The target is a bacterial hypervirulence associated protein TUDOR domain-containing protein.

Target sequence (its residues carry no prefix): MKDFSTNTEVRWNWGEGHATGYIREKFTDRVVRDIDGTEVVRDADEENPAYLVEQDDGQEVLKSASELEKAET

Starting antibody Fv (heavy chain H:, light chain L:, each numbered sequentially): VH: EVQLVESGGGLVQPGGSLRLSCAASGFDSDNPKMHWVRQAPGKGLEWVAAINLRRLIGYYADSVKGRFTISADTSKNTAYLQMNSLRAEDTAVYYCSRWESVIKDRVWGQGTLVTVSS VL: DIQMTQSPSSLSASVGDRVTITCRASQDIELYLAWYQQKPGKAPKLLIYSATSLQSGVPSRFSGSRSGTDFTLTISSLQPEDFATYYCQQNGNLPRTFGQGTKVEIK

In silico complex, binder last:
């Protein structure tokens, strides 16, 4: 079970590489978020929560814990 | 009614500066992103800059980085685009736009014309 | 940056024709795509958000679809008021990027 604290830097697959961002909010139930004109849905639960993540360029994304890794080199 | 109104366009010489304003009214949702998009005469749409109104952090297209600065005064519901070191290729109609979740629409202003010419 | 390759750049069609405009994204952008209509002298008007969701107030002859990184705007029966330029826009990354536009002319 992955659990990330607020402001933890995380990464996920995006395109043919990775994107990174910072944890801003956690959800443990189904969440629907309207992100600057795109409706995004994650079916979150206690075992696989969802997170609102903010990238350095200001793009927000909604990702399940299972899609995320702590960003480490 | 949800509305955006641009102002501040005009004629300016190359190397000059201009500040555009985007006044917002009627927005109820918490979507914080406001964008500037421009369109040169007879050309397509080009994204220029965005500001996160909650964080007050600006983001820029490579073509304008270092020359343009986006900002906002939340007490006036107004965003600004400070344009410095203007070039002929910056000539365009400048639109501001913002998503409003309550009506599920991206709201655009009417546009303001910037002409950079000797 | 994510590039949006829109085709065709222009087309002519008759009232009643089915019209299809495509955009291809240079990477997977999930549902982060919008379609706009723009008439001369006017701001863009949103037609489709989230790749497939029809904006309220837009006629049902407009629809959007996605197959992987290929996105399609369809006008099922072209009307005279559909003379305009159409743009796709990705909203998965900054900078936001638009397709080059498709000018639709009514024969």
């Amino acid at each position: 079970m992955k659990d990330f604290s607020t402001n933890t830097e995380v990464r996920w697959n995006w395109g043919e590489g990775h994107a990174t961002g910072y944890i801003r909010e956690k959800f443990t139930d189904r969440v629907v978020r309207d992100i600057d004109g795109t409706e995004v849905v994650r079916d979150a639960d206690e075992e696989n929560p969802a997170y609102l993540v903010e990238q350095d360029d200001g793009q927000e994304v909604l990702k399940s814990a299972s899609e995320l890794e702590k960003a480490e080199t | 009614e949800v509305q955006l109104v641009e102002s501040g366009g005009g004629l300016v010489q190359p190397g000059g500066s201009l500040r555009l304003s985007c006044a917002a009214s009627g927005f109820d949702s918490d979507n914080p992103k406001m964008h500037w998009v421009r369109q040169a005469p007879g050309k397509g749409l080009e994204w220029v800059a965005a500001i996160n109104l909650r964080r007050l952090i600006g983001y820029y297209a490579d073509s304008v980085k270092g020359r343009f600065t986006i900002s906002a005064d939340t007490s006036k519901n107004t965003a600004y685009l400070q344009m410095n070191s203007l070039r002929a290729e910056d000539t365009a109609v400048y639109y501001c736009s913002r998503w409003e979740s309550v009506i599920k629409d991206r709201v655009w202003g009417q546009g303001t014309l910037v002409t950079v010419s000797s | 940056d994510i590039q949006m390759t829109q085709s065709p750049s222009s087309l002519s069609a008759s009232v009643g024709d089915r019209v299809t405009i495509t955009c291809r994204a240079s990477q997977d952008i999930e549902l982060y795509l919008a379609w706009y209509q723009q008439k001369p002298g006017k701001a863009p008007k949103l037609l489709i958000y989230s790749a497939t969701s029809l904006q309220s107030g837009v006629p049902s002859r407009f629809s959007g679809s996605r197959s992987g990184t290929d996105f399609t705007l369809t006008i099922s029966s072209l009307q005279p008021e559909d003379f305009a330029t159409y743009y796709c826009q990705q909203n998965g990354n900054l900078p936001r990027t638009f397709g080059q536009g498709t000018k639709v002319e009514i024969k």

All structures and outcomes here are computed predictions, and none has been checked by experiment.

## Mutant 1

What happens when CDR-L3 takes the substitutions L:N91T+L:G92V+L:N93V?

Prediction: This is highly damaging, so the starting sequence remains the working design. L:N91 normally hydrogen-bonds to the target's T38 and D36 backbone, L:G92 grazes W14 and Q59, and L:N93 hydrogen-bonds to W14. The mutant has no reliable modelled pose. Replacing the amides with branched side chains may both remove bonds and crowd the loop.

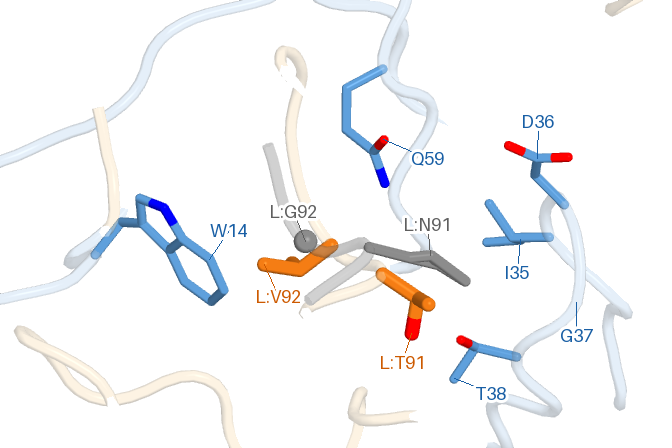
L:N91T and L:G92V overlaid on the earlier pose near W14, D36, T38 and Q59, with old side chains gray, new ones orange and target residues blue. Only one of the repeated predictions is pictured each time, with dashes for its possible hydrogen bonds; the text goes by what most predictions agree on, which may be fewer bonds.

## Mutant 2

How does H:K104G+L:Y49M+L:R96A fare?

Prediction: The combination is severely damaging and is dropped. In the working design, H:K104 in CDR-H3 forms a salt bridge with E39, framework L:Y49 brushes G37, and L:R96 in CDR-L3 binds D36 and Q59. No dependable pose emerges. Stripping two long side chains from beside target acids is a plausible cause, though their separate costs are unknown.

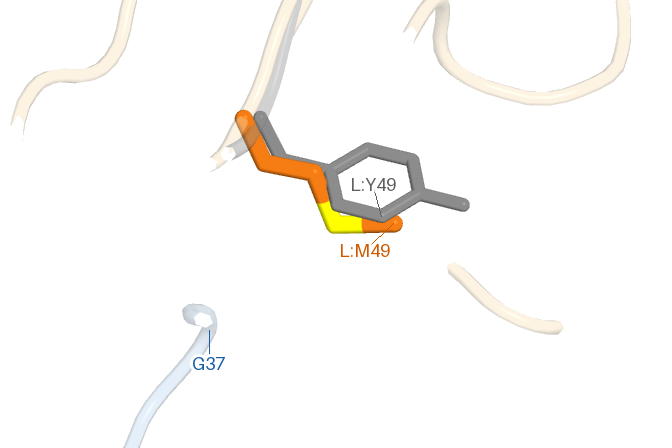
L:Y49M beside target G37, overlaid on the earlier pose.

## Mutant 3

What follows from H:D28T+H:K33Y+L:R96Y?

Prediction: This mutant is advantageous and becomes the working design. In CDR-H1, H:Y33 keeps the lysine's contact with D36 and its hydrogen bond to the G58 backbone, while position H:28 has no lasting contact before or after. L:Y96 gives up the arginine's salt bridge and Q59 bond, but rests against D36 and hydrogen-bonds to it.

Nearby, H:N31 also engages D36, and H:R55 no longer sits close to the like-charged R24. Enclosing D36 with rings and neutral donors may suit it better than additional positive charge, but no single substitution can take the credit.

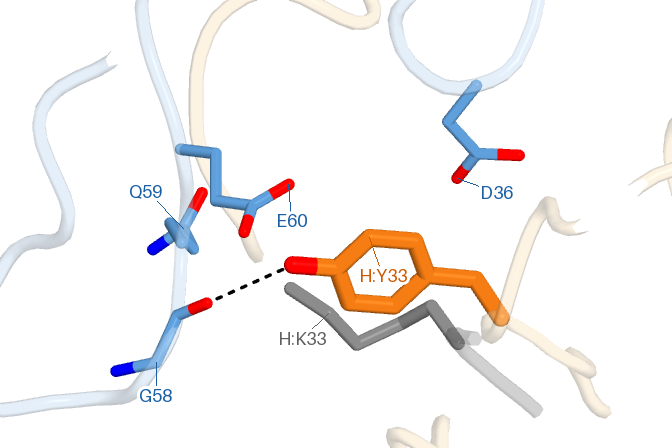
H:K33Y with target D36, G58, Q59 and E60.

## Mutant 4

Where does H:Y33K+H:L56G+L:L94P lead?

Prediction: It proves damaging, and mutant 3 stays. H:K33 still touches D36 but bonds to Q59 in place of G58. Position H:56 in CDR-H2 makes no stable contact either way. In CDR-L3, L:L94 lies against Q59 and hydrogen-bonds to it through the backbone, whereas proline, which lacks a backbone NH, only skims D57. That loss may matter, as may the disappearance of the bond from L:Y96 to D36.

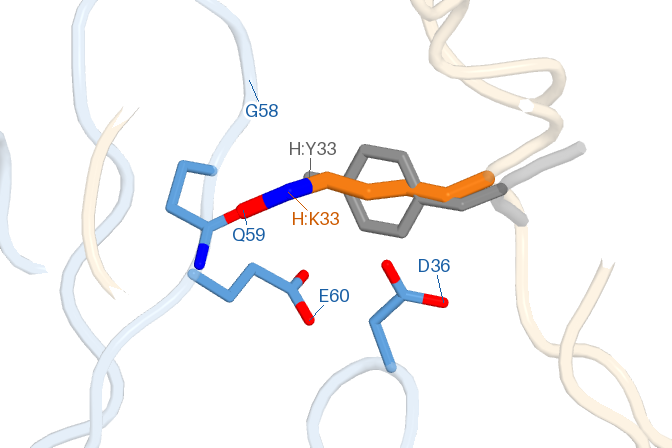
H:Y33K near target D36, G58, Q59 and E60.

## Mutant 5

And what about H:Y33K+L:N93G?

Prediction: The pair is tolerated, with no clear change, and is not adopted. H:K33 again touches D36 and bonds to Q59. Glycine at L:93 loses the asparagine's Q59 bond and most of its W14 contact. Neither original side chain seems essential, which suggests that mutant 4's decline involves L:L94P or H:L56G.

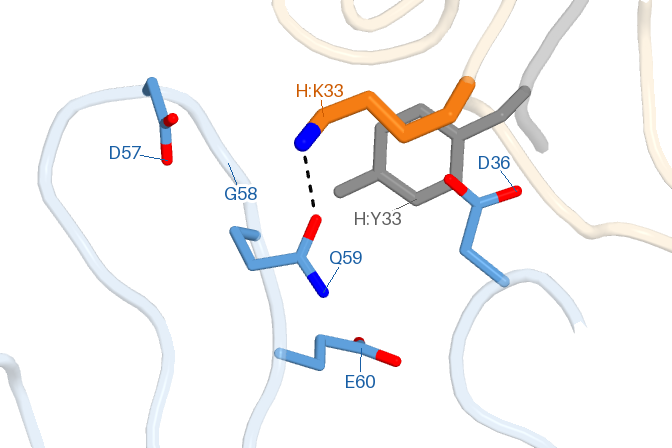
H:Y33K alongside target D36, D57, G58 and Q59.

## Mutant 6

What is the effect of H:R55D+H:S101N+L:S50F?

Prediction: Heavy damage is expected, so the working design stands. H:R55 in CDR-H2 pairs with E54, H:S101 in CDR-H3 nestles against D34, and L:S50 in CDR-L2 hydrogen-bonds to the E39 backbone. The mutant cannot be placed with confidence. Aspartate could repel E54, and larger side chains may not fit where the serines sit.

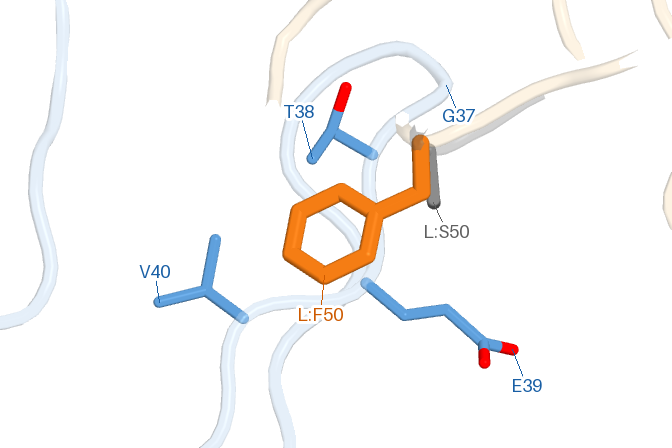
L:S50F overlaid on the earlier pose beside target G37, T38, E39 and V40.

## Mutant 7

How does the interface respond to H:Y59W+L:Y32F+L:Y49K?

Prediction: These substitutions are tolerated but bring no clear gain, so they are left behind. In CDR-H2, H:W59 keeps the tyrosine's hold on D57 and also reaches Q59. In CDR-L1, L:F32 adds I35 to the tyrosine's contacts with T38 and V40, suggesting that the hydroxyl is dispensable. However, L:K49 loses the tyrosine's contact with E39, and the H:K104 salt bridge to E39 disappears. Gains and losses may cancel.

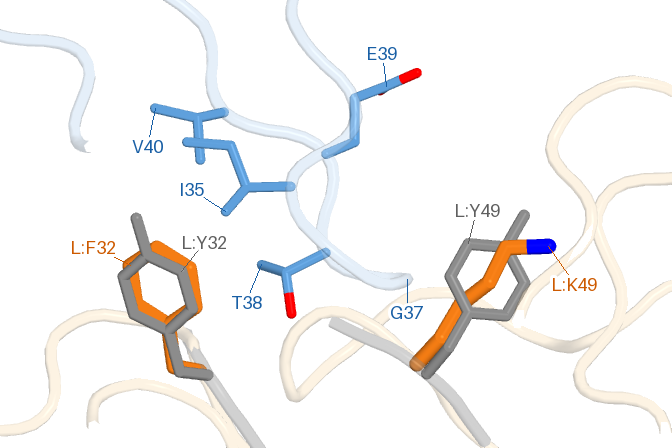
L:Y32F and L:Y49K with target I35, G37, T38, E39 and V40.

## Mutant 8

What comes of H:Y59G+L:Y32W+L:S50A?

Prediction: The set is strongly damaging and is discarded. With no trustworthy pose, only the old contacts offer clues. Glycine removes the H:59 ring that meets D57, and alanine at L:50 cannot offer a hydroxyl to the E39 backbone. Tryptophan at L:32 may also be too bulky for the patch at T38 and V40.

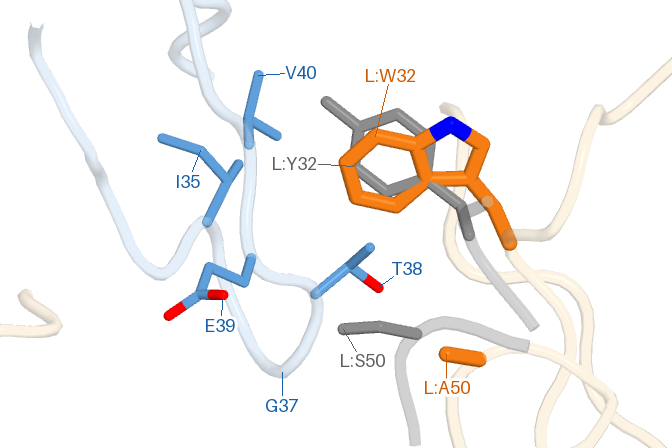
L:Y32W and L:S50A near target I35, T38, E39 and V40.

## Mutant 9

How does H:R54A+H:K104R+L:N91E compare with the working design?

Prediction: It is very damaging, yields no reliable pose and is not kept. Alanine removes the salt bridge from H:R54 in CDR-H2 to E60, while arginine at H:104 retains a positive charge for E39. Glutamate at L:91 replaces the amide that bonds to T38 and the D36 backbone. An acid so near D36 is a likely liability, although it is not tested alone.

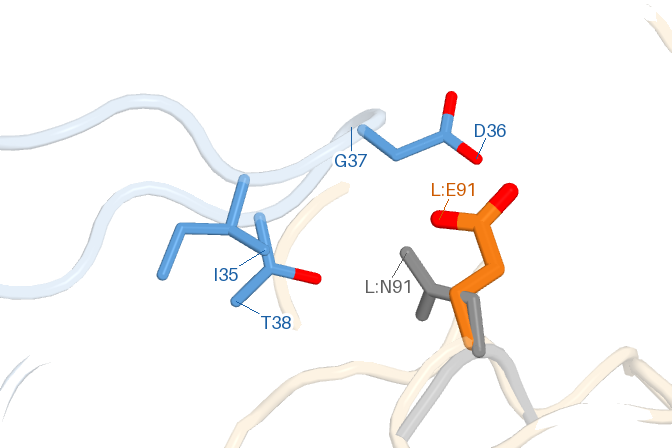
L:N91E overlaid on the earlier pose near target I35, D36, G37 and T38.

## Mutant 10

What does H:Y59A+L:I29L+L:N93D do?

Prediction: The changes are tolerated, with little net effect, and mutant 3 remains in place. H:A59 lets go of D57, and L:L29 in CDR-L1 loses a faint touch on W14. L:D93 keeps the asparagine's W14 contact and Q59 bond and adds a hydrogen bond to W14, though it sits near the negative D57. The H:59 ring appears optional, so its removal is unlikely to explain mutant 8 by itself.

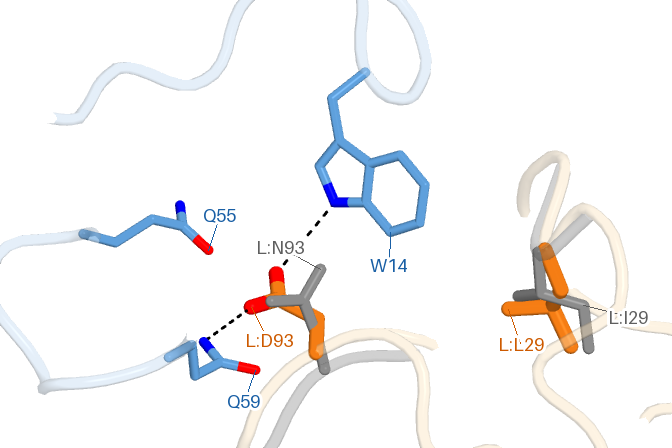
L:N93D and L:I29L with target W14, Q55 and Q59.

## Mutant 11

What should we expect from H:N52D+L:Y32M+L:Y96H?

Prediction: A large, damaging effect rules this mutant out, and its pose is uncertain. H:N52 in CDR-H2 only brushes G58, but aspartate would put negative charge near the acidic stretch from E54 to E60. Methionine removes the flat ring against T38 and V40, and the shorter histidine may not reach D36 as L:Y96 does.

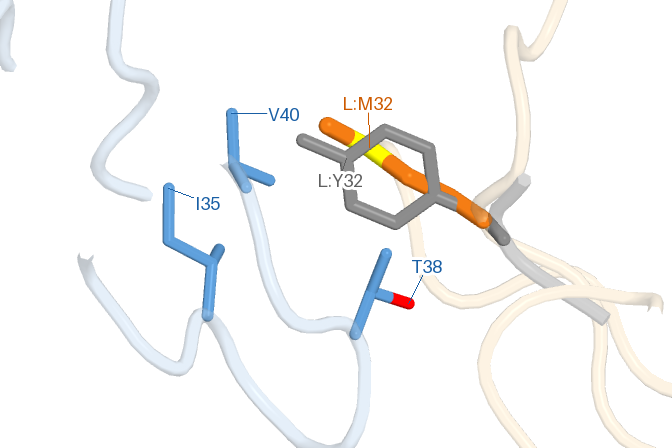
L:Y32M beside target I35, T38 and V40.

## Mutant 12

How about H:N52D+L:D28E+L:Y32L?

Prediction: This too is severely damaging and is set aside, again without a dependable pose. L:D28 in CDR-L1 only grazes W14, and glutamate keeps its charge. Mutants 11 and 12 share both H:N52D and the loss of an aromatic ring at L:32, so either or both could be responsible.

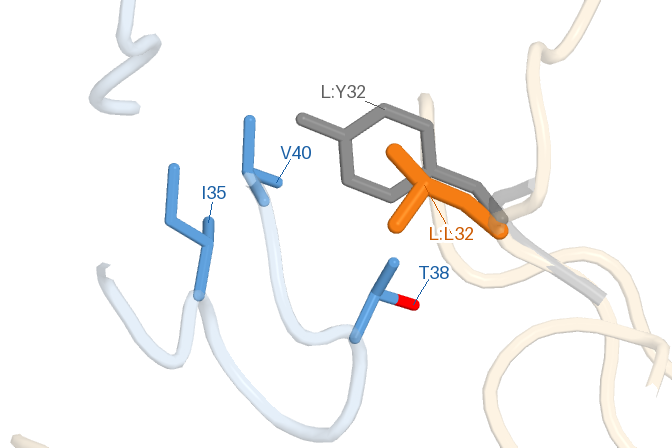
L:Y32L overlaid on the earlier pose beside target I35, T38 and V40.

## Mutant 13

What results from L:Y32F+L:G92A?

Prediction: The pair is advantageous and is carried forward as the new working design. L:F32 again extends the tyrosine's contacts to I35, plausibly because a fully nonpolar ring suits this patch. L:A92 touches W14 lightly, as glycine did, and no longer brushes Q59, while framework L:I2 now meets W14. Alanine might steady CDR-L3, but neither substitution is tested alone.

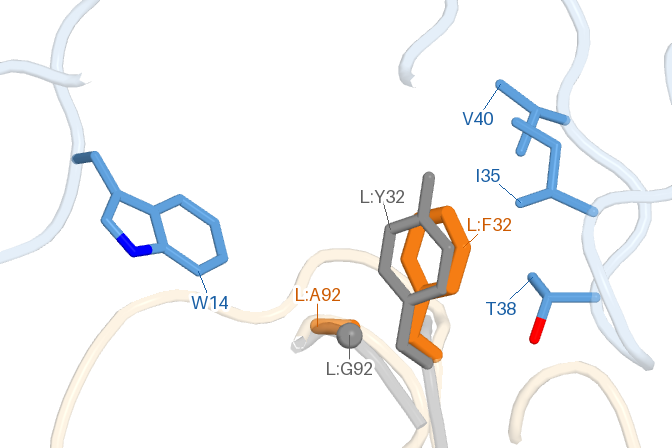
L:Y32F and L:G92A with target W14, I35, T38 and V40.

## Mutant 14

What happens with L:E30G+L:L94S?

Prediction: The result is highly damaging, so mutant 13 stays. L:E30 in CDR-L1 forms salt bridges with R42 and K63, despite the nearby E67, and L:L94 holds Q59. Neither replacement keeps a stable contact. L:Y96 also loses D36, and H:S101 slips from D34, suggesting that these outer contacts help seat the center of the interface.

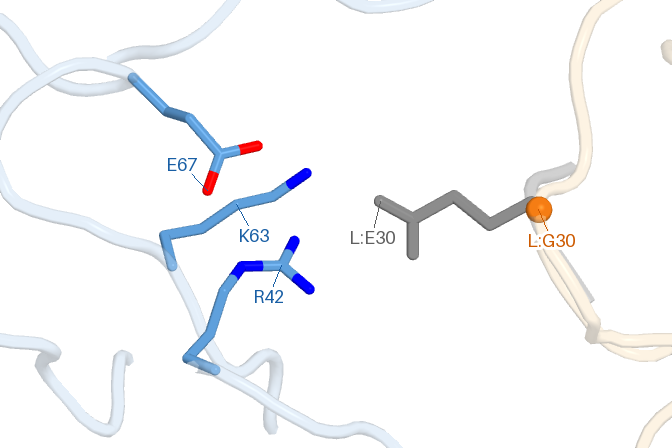
L:E30G near target R42, K63 and E67.

## Mutant 15

How does the working design respond to H:W99R+L:N91S?

Prediction: These substitutions are strongly damaging and are not retained. H:W99 in CDR-H3 normally hydrogen-bonds to D34 and covers D34, D36 and G37, while L:N91 bonds to the D36 backbone and T38. The mutant is modelled in a different pose, with H:R99 at D45 and E46 and L:S91 at M1. Positive charge apparently does not make up for the lost ring and amide.

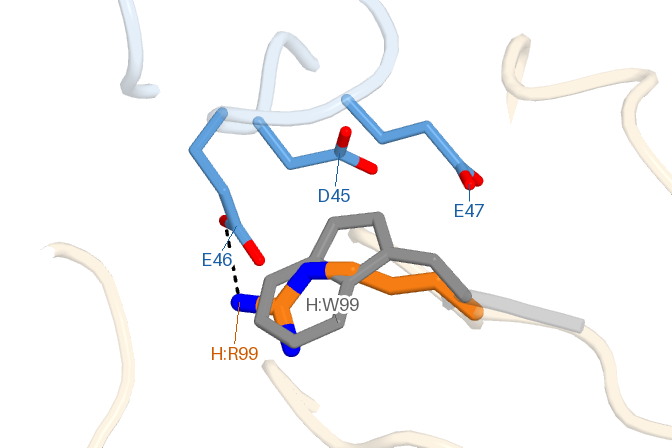
H:W99R with target D45, E46 and E47, the old binder overlaid on the new pose.

## What the target wants

The best design is mutant 13, which carries H:D28T+H:K33Y+L:Y32F+L:G92A+L:R96Y. It is predicted to be far better than the start, with a confidently modelled interface.

Final sequence: VH: EVQLVESGGGLVQPGGSLRLSCAASGFTSDNPYMHWVRQAPGKGLEWVAAINLRRLIGYYADSVKGRFTISADTSKNTAYLQMNSLRAEDTAVYYCSRWESVIKDRVWGQGTLVTVSS VL: DIQMTQSPSSLSASVGDRVTITCRASQDIELFLAWYQQKPGKAPKLLIYSATSLQSGVPSRFSGSRSGTDFTLTISSLQPEDFATYYCQQNANLPYTFGQGTKVEIK

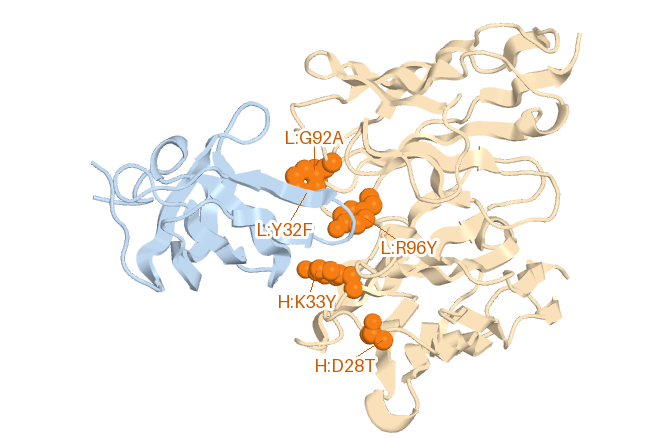
The final complex, with the target pale blue, the binder pale orange and side chains that differ from the start as orange spheres.

The predictions favor enclosing target D36 with rings and hydrogen-bond donors: H:N31, H:Y33, H:H35, H:W99, L:N91 and L:Y96, with H:R106 supplying a salt bridge. Around this center, they favor a phenyl ring at L:32 against I35, T38 and V40, a small hydroxyl at L:50 for the E39 backbone, and leucine at L:94 against Q59. Charges are best matched locally, with L:E30 facing R42 and K63, and H:R55 facing E54. Positions H:59 and L:93 accept varied side chains, and H:33 also tolerates lysine.

The predictions disfavor mutants that put acids at H:52, H:55 or L:91, place tryptophan or a nonaromatic residue at L:32, or replace H:W99, L:N91, L:S50, L:E30 or L:L94. Because every mutant combines substitutions, these are patterns across mutants, and each position's own contribution remains uncertain.